User: The target is a response regulator from an uncultured Jannaschia species, possibly a single domain of it: MRPEHDIPPETRPIRVLVLDDEPMILMGLRHTFISAGFEPICARSCAKALKAIDERSPDVAILDVNLGHETCEVVAHRLRKMQVPFALHTGDLDRQGELVTRLAAAILAKPSFPETIVQVVQNLHRDRTETSSEEFGAKVR

The starting design is a 65-residue minibinder: GPLTPEEQARLLSFLYRVAEEVRQGRPMTEEVERRLEDAYRRLFAEGRPAAEFLAAMQEILREAQ

Where does it sit?

Reply: Its first two helices lie across a helical stretch of the target, from P23 to H31, and reach a neighboring patch formed by H89 and K110 to P114. All structures and outcomes here come from prediction rather than measurement, so real binding may differ.

User: What does F44P do in round 1?

Reply: The calculation is indifferent to it, and the starting design remains the reference. Binder F44, in helix 2, rests against target H31, whereas proline makes no lasting contact. Binder E33 also loses its salt bridge to target R44. Neither interaction seems essential here.

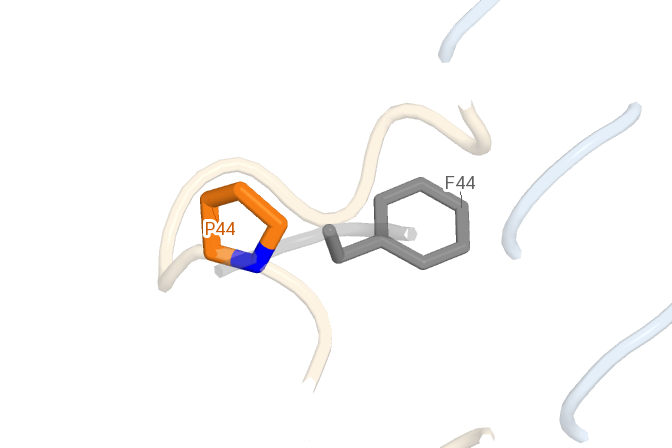
F44P, with the old binder overlaid on the new pose, the old side chain gray and the new one orange; target residues, blue in the close-ups, are too distant to appear. Only one of the repeated predictions is pictured each time, with dashes for its possible hydrogen bonds; some don't hold up in repeat predictions, and the text doesn't count them.

User: And Y16F in round 2?

Reply: The modelled interface deteriorates sharply, so Y16 stays. This helix 1 tyrosine nestles among target I25, H89, K110, P111 and S112, hydrogen bonding to H89 and the S112 backbone. With phenylalanine, the model cannot place the binder reliably. Only the hydroxyl is removed, which suggests that its hydrogen bonds anchor the ring.

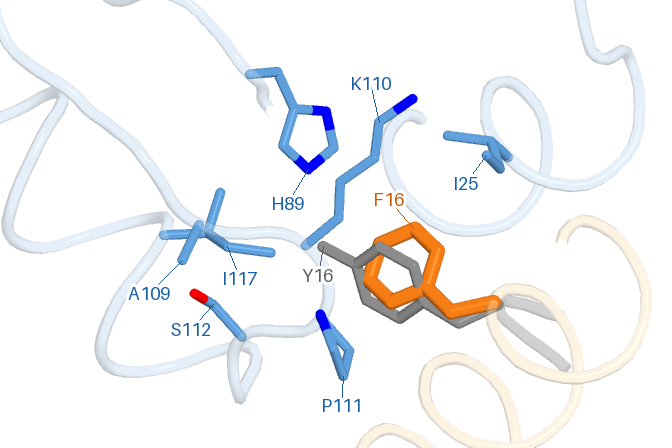
Y16F with target I25, H89, A109 to S112 and I117.

User: How do R10E and F44N fare together in round 3?

Reply: The pair is predicted to be helpful and becomes the reference. Binder position 10, in helix 1, has no steady target contact before or after, and N44 gives up the phenylalanine's packing against target H31. Binder E37 now meets target P23 and takes over from E33 in the salt bridge to target R44, while binder Y40 loses a hydrogen bond to the H31 backbone. These shifts do not clearly explain the gain, and neither substitution can be credited alone.

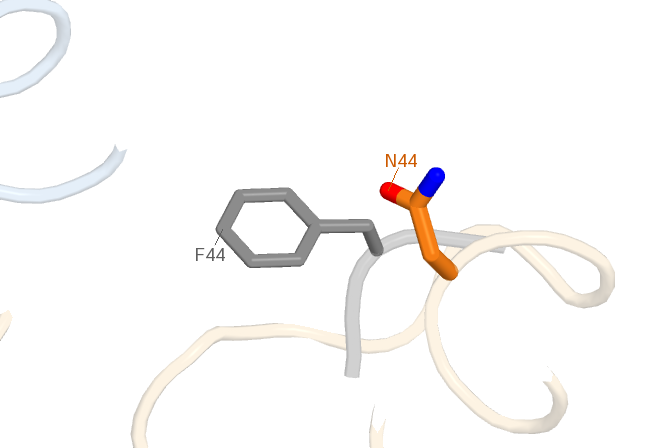
F44N, with the old binder overlaid on the new pose and no target residue near enough to draw.

User: What about L15Y in round 4?

Reply: This variant is predicted to bind more weakly, and the reference is unchanged. Binder L15, in helix 1, lies against target M24 and M27. Tyrosine keeps those contacts and reaches target G28, but binder E37 loses hold of target P23 and R44. Possibly the polar hydroxyl is a poor match for this greasy surface.

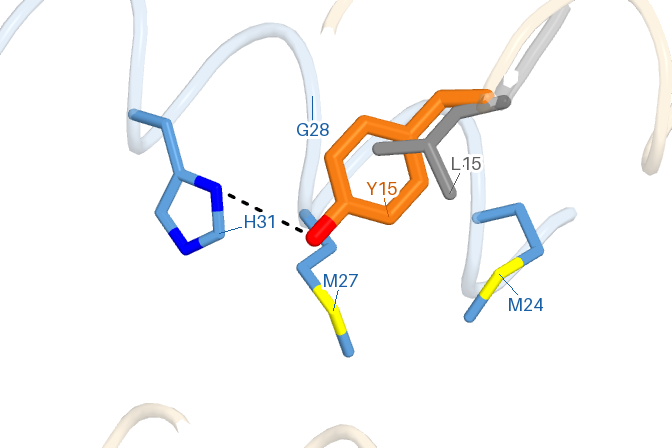
L15Y with target M24, M27, G28 and H31.

User: And L15F in round 5?

Reply: The modelled interface improves, and F15 is carried forward. Like tyrosine, it extends leucine's reach from target M24 and M27 to G28, and the same binder E37 contacts are lost. Binder Y40 also gains packing and a hydrogen bond with target H31. A flat ring plausibly suits the methionines and the space above the glycine, and the comparison points to the hydroxyl as tyrosine's drawback.

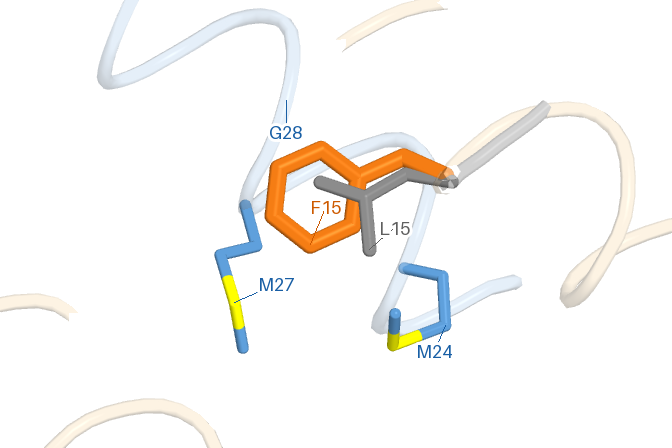
L15F with target M24, M27 and G28.

User: What happens with S13M in round 6?

Reply: The calculation disfavors it, so the reference keeps serine. Binder S13, in helix 1, has no stable contact with the target, while methionine reaches target P111, S112 and F113. That looks like reasonable packing, and the contacts do not explain the setback.

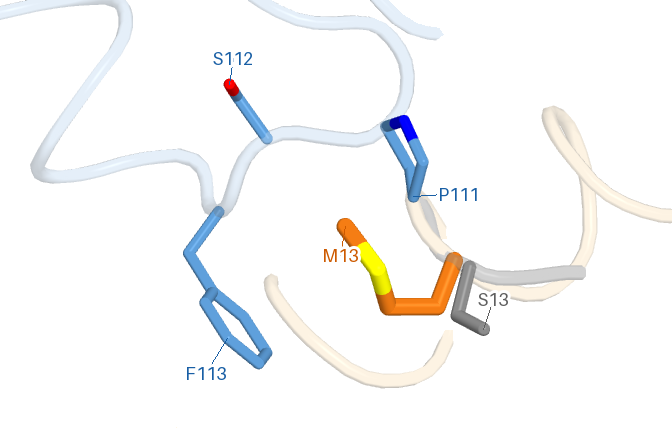
S13M with target P111, S112 and F113.

User: Round 7 is R41D. What follows?

Reply: Tighter binding is predicted, and D41 joins the reference. The binder's arginine, in helix 2, has no steady partner on the target, whereas aspartate forms a salt bridge with target R30. Putting a negative charge in place of a positive one near that arginine is the likely benefit.

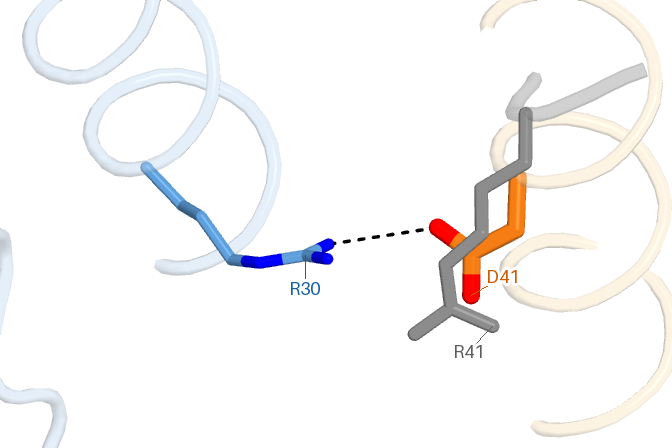
R41D with target R30.

User: What about S13M with M28L in round 8?

Reply: By the model, this design is less likely to bind, and both substitutions are dropped. Binder M13 touches target P111 and F113, which serine does not. Binder position 28, in the loop between the first two helices, makes no lasting target contact as methionine or leucine. The result resembles round 6, though each substitution's share is unknown.

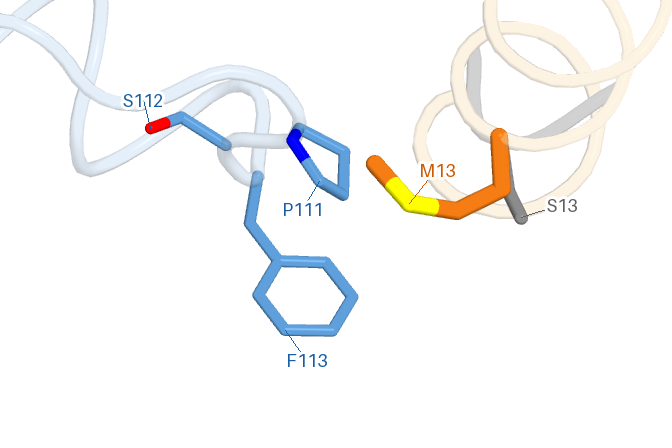
S13M with target P111, S112 and F113.

User: And F15L with L36I in round 9?

Reply: Predicted binding is much weaker, so the reference stands. Back as leucine, binder position 15 retains target M24 but loses M27 and G28. In helix 2, binder I36 adds target M27 to the M24 contact that L36 makes, while the salt bridge from binder E33 to target R44 disappears. Round 5 suggests that losing the ring matters, but isoleucine, a poorer helix former than leucine, may contribute.

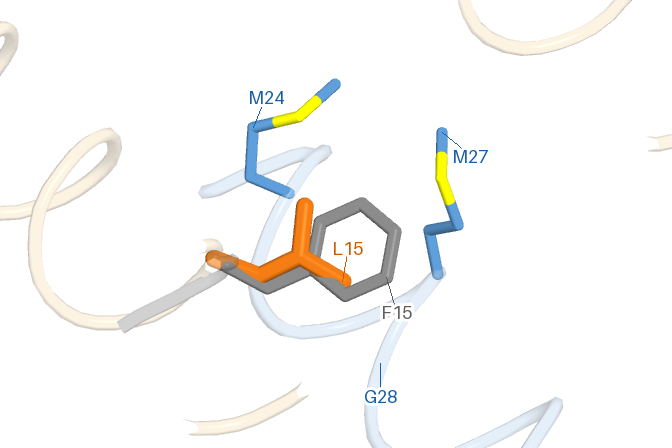
F15L with target M24, M27 and G28.

User: How do V22I and D41E do in round 10?

Reply: They are strongly disfavored by the calculation, and neither is kept. Binder V22, in helix 1, only grazes target E22, and isoleucine makes no steady contact. Binder E41 keeps aspartate's charge but loses the salt bridge to target R30. The contacts of binder E33 with target R44 and binder Y40 with target H31 also go. The longer acid may be badly positioned for R30, although V22I could share the blame.

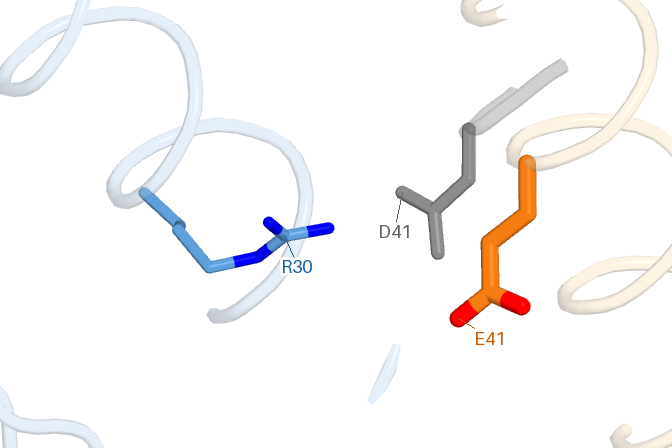
D41E with target R30.

User: What do N44L and F53I do in round 11?

Reply: Together they improve the modelled interface and give a new reference. Binder N44 only brushes target H31, while leucine settles against it, a sensible role for a nonpolar, helix-friendly residue. Binder position 53, in helix 3, has no steady target contact either way. Binder E37 also gains a salt bridge to target R30. Leucine offers the more visible explanation, but an effect of I53 on the binder's own fold cannot be excluded.

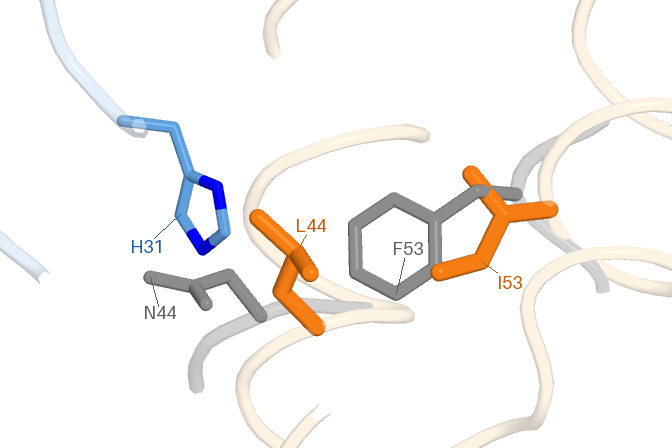
N44L and F53I with target H31.

User: And Y16E in round 12?

Reply: It is predicted to be very harmful, and the reference retains Y16. Of the tyrosine's partners, glutamate touches only target P111, and the hydrogen bonds to target H89 and S112 vanish. A shorter, charged side chain apparently replaces neither the ring nor the hydroxyl.

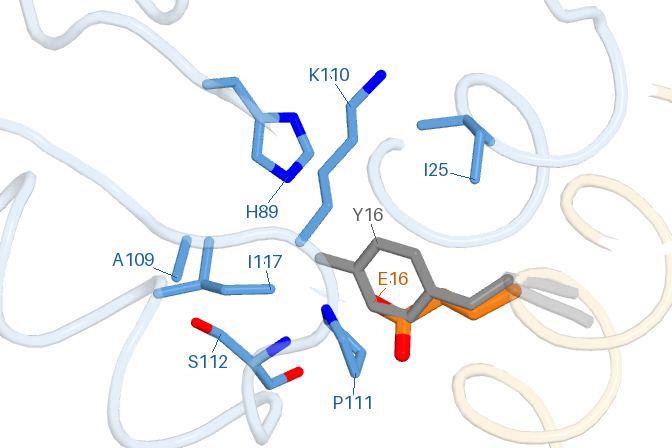
Y16E with target I25, H89, A109 to S112 and I117.

User: What comes of L12F in round 13?

Reply: The model predicts weaker binding, so L12 remains. This helix 1 leucine sits against target G28 and P114, and phenylalanine adds target L29, T32 and I117. Some contacts appear elsewhere too, but binder A9, Y16 and L36 lose their packing with target P114, S112 and M24, respectively. The larger ring may nudge the binder out of its fit.

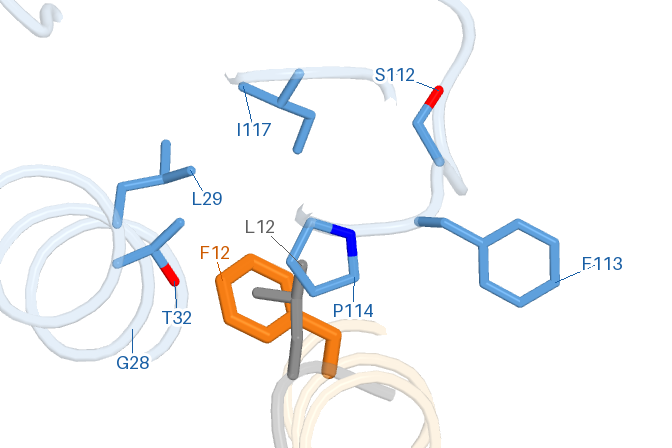
L12F with target G28, L29, T32, S112 to P114 and I117.

User: What about Y16A with A19K in round 14?

Reply: By the model, binding becomes far less likely, and the reference is unchanged. No dependable arrangement of the complex emerges. Alanine removes the ring and hydroxyl of binder Y16, while lysine adds bulk and charge where binder A19, one helical turn along, lies against target E22 and I25. Given the other results at position 16, losing tyrosine could be enough, so this says little about lysine.

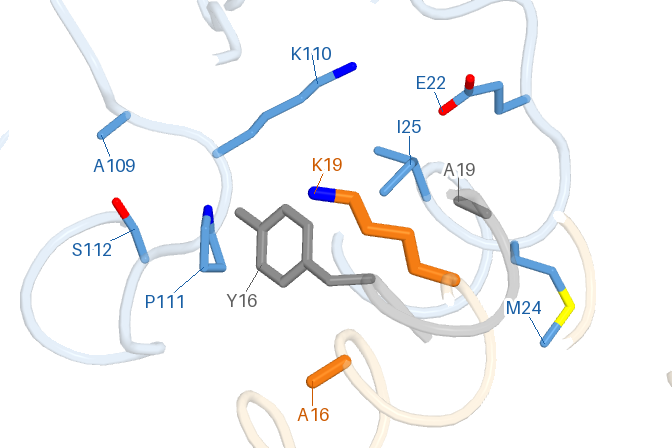
Y16A and A19K overlaid on the earlier design's pose, with target E22, M24, I25 and A109 to S112.

User: Round 15 applies S13M to the current reference. How does it fare?

Reply: Here it is favored by the calculation, and M13 is carried forward. Methionine lies across target P111, S112 and F113, where serine has no lasting contact. These are the same partners as in round 6, so they cannot explain the reversal. The binder has since acquired R41D, N44L and F53I, and the methionine's value appears to depend on that background.

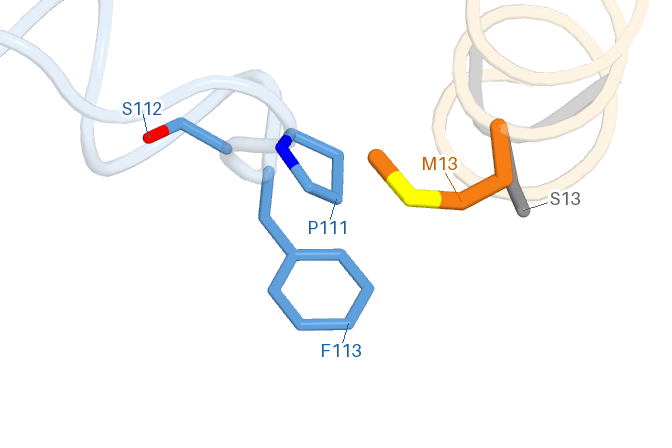
S13M with target P111, S112 and F113.

User: And Y16Q with M57I in round 16?

Reply: The modelled interface deteriorates, and neither substitution is kept. Binder Q16 preserves the tyrosine's contacts with target I25 and P111 and its hydrogen bond to the S112 backbone, but loses H89 and K110. Binder position 57, in helix 3, only skims target M24 and M27 with either side chain. A new salt bridge between binder R23 and target D64 does not make up the difference. Glutamine seems a partial stand-in for tyrosine, though its effect is not isolated.

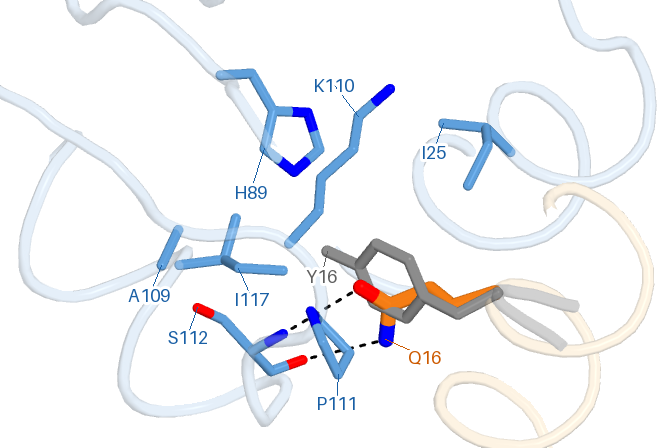
Y16Q with target I25, H89, A109 to S112 and I117.

User: What do A19G and Y40L do in round 17?

Reply: The pair is predicted to be harmless but no help, so the reference stays. Glycine trades binder A19's packing against target E22 and I25 for glancing contact with E22 and M24. Binder Y40, in helix 2, rests against target M27 and H31, while leucine just brushes M27. New contacts from binder M28 to target M24 and binder L36 to target M27 may compensate.

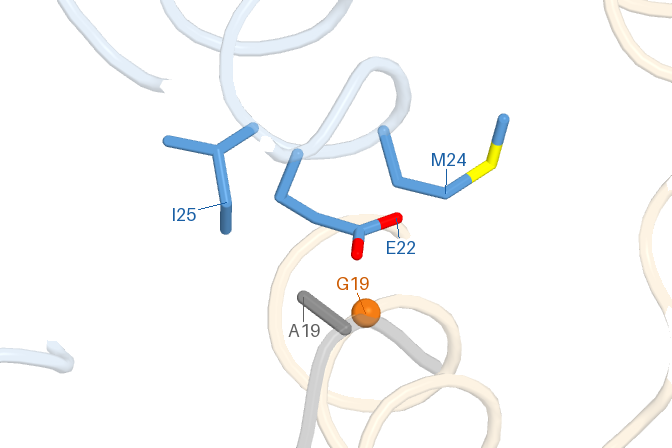
A19G with target E22, M24 and I25.

User: Which design is best overall?

Reply: The reference from round 15, carrying R10E, S13M, L15F, R41D, F44L and F53I. Its interface is confidently modelled, and it is predicted to bind much more tightly than the starting design.

Its sequence is: GPLTPEEQAELLMFFYRVAEEVRQGRPMTEEVERRLEDAYDRLLAEGRPAAEILAAMQEILREAQ

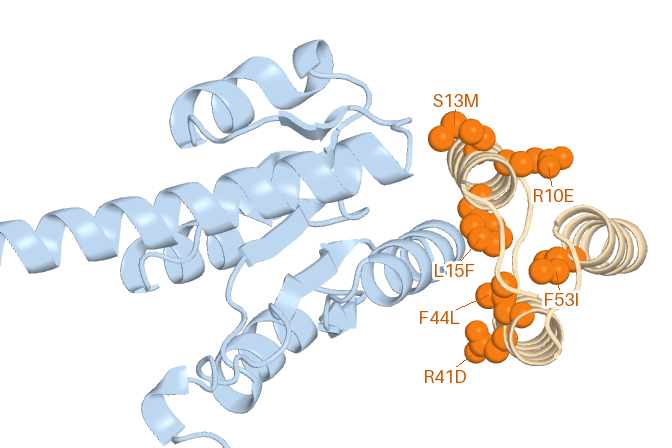
The final complex, with the target pale blue, the binder pale orange and side chains that differ from the start shown as orange spheres.

User: What does this target want from a binder?

Reply: Above all, the predictions favor tyrosine at binder position 16, with its ring against target I25 and K110 to S112 and hydrogen bonds to H89 and the S112 backbone. Around it, they favor phenylalanine at binder position 15 over target M24, M27 and G28, and leucine at 12 against target G28 and P114. Methionine at 13, covering target P111 to F113, is favored only in the later background.

In the binder's helix 2, they favor aspartate at 41 opposite target R30. Leucine at 44 against target H31 belongs to a favored pair, although that position seems tolerant, as do 19 and 40 when made smaller together.

The predictions argue against replacing binder Y16, adding a hydroxyl to the ring at 15 or enlarging 12 to phenylalanine, and less certainly against lengthening the acid at 41. Touching more of the target does not by itself make a better modelled interface.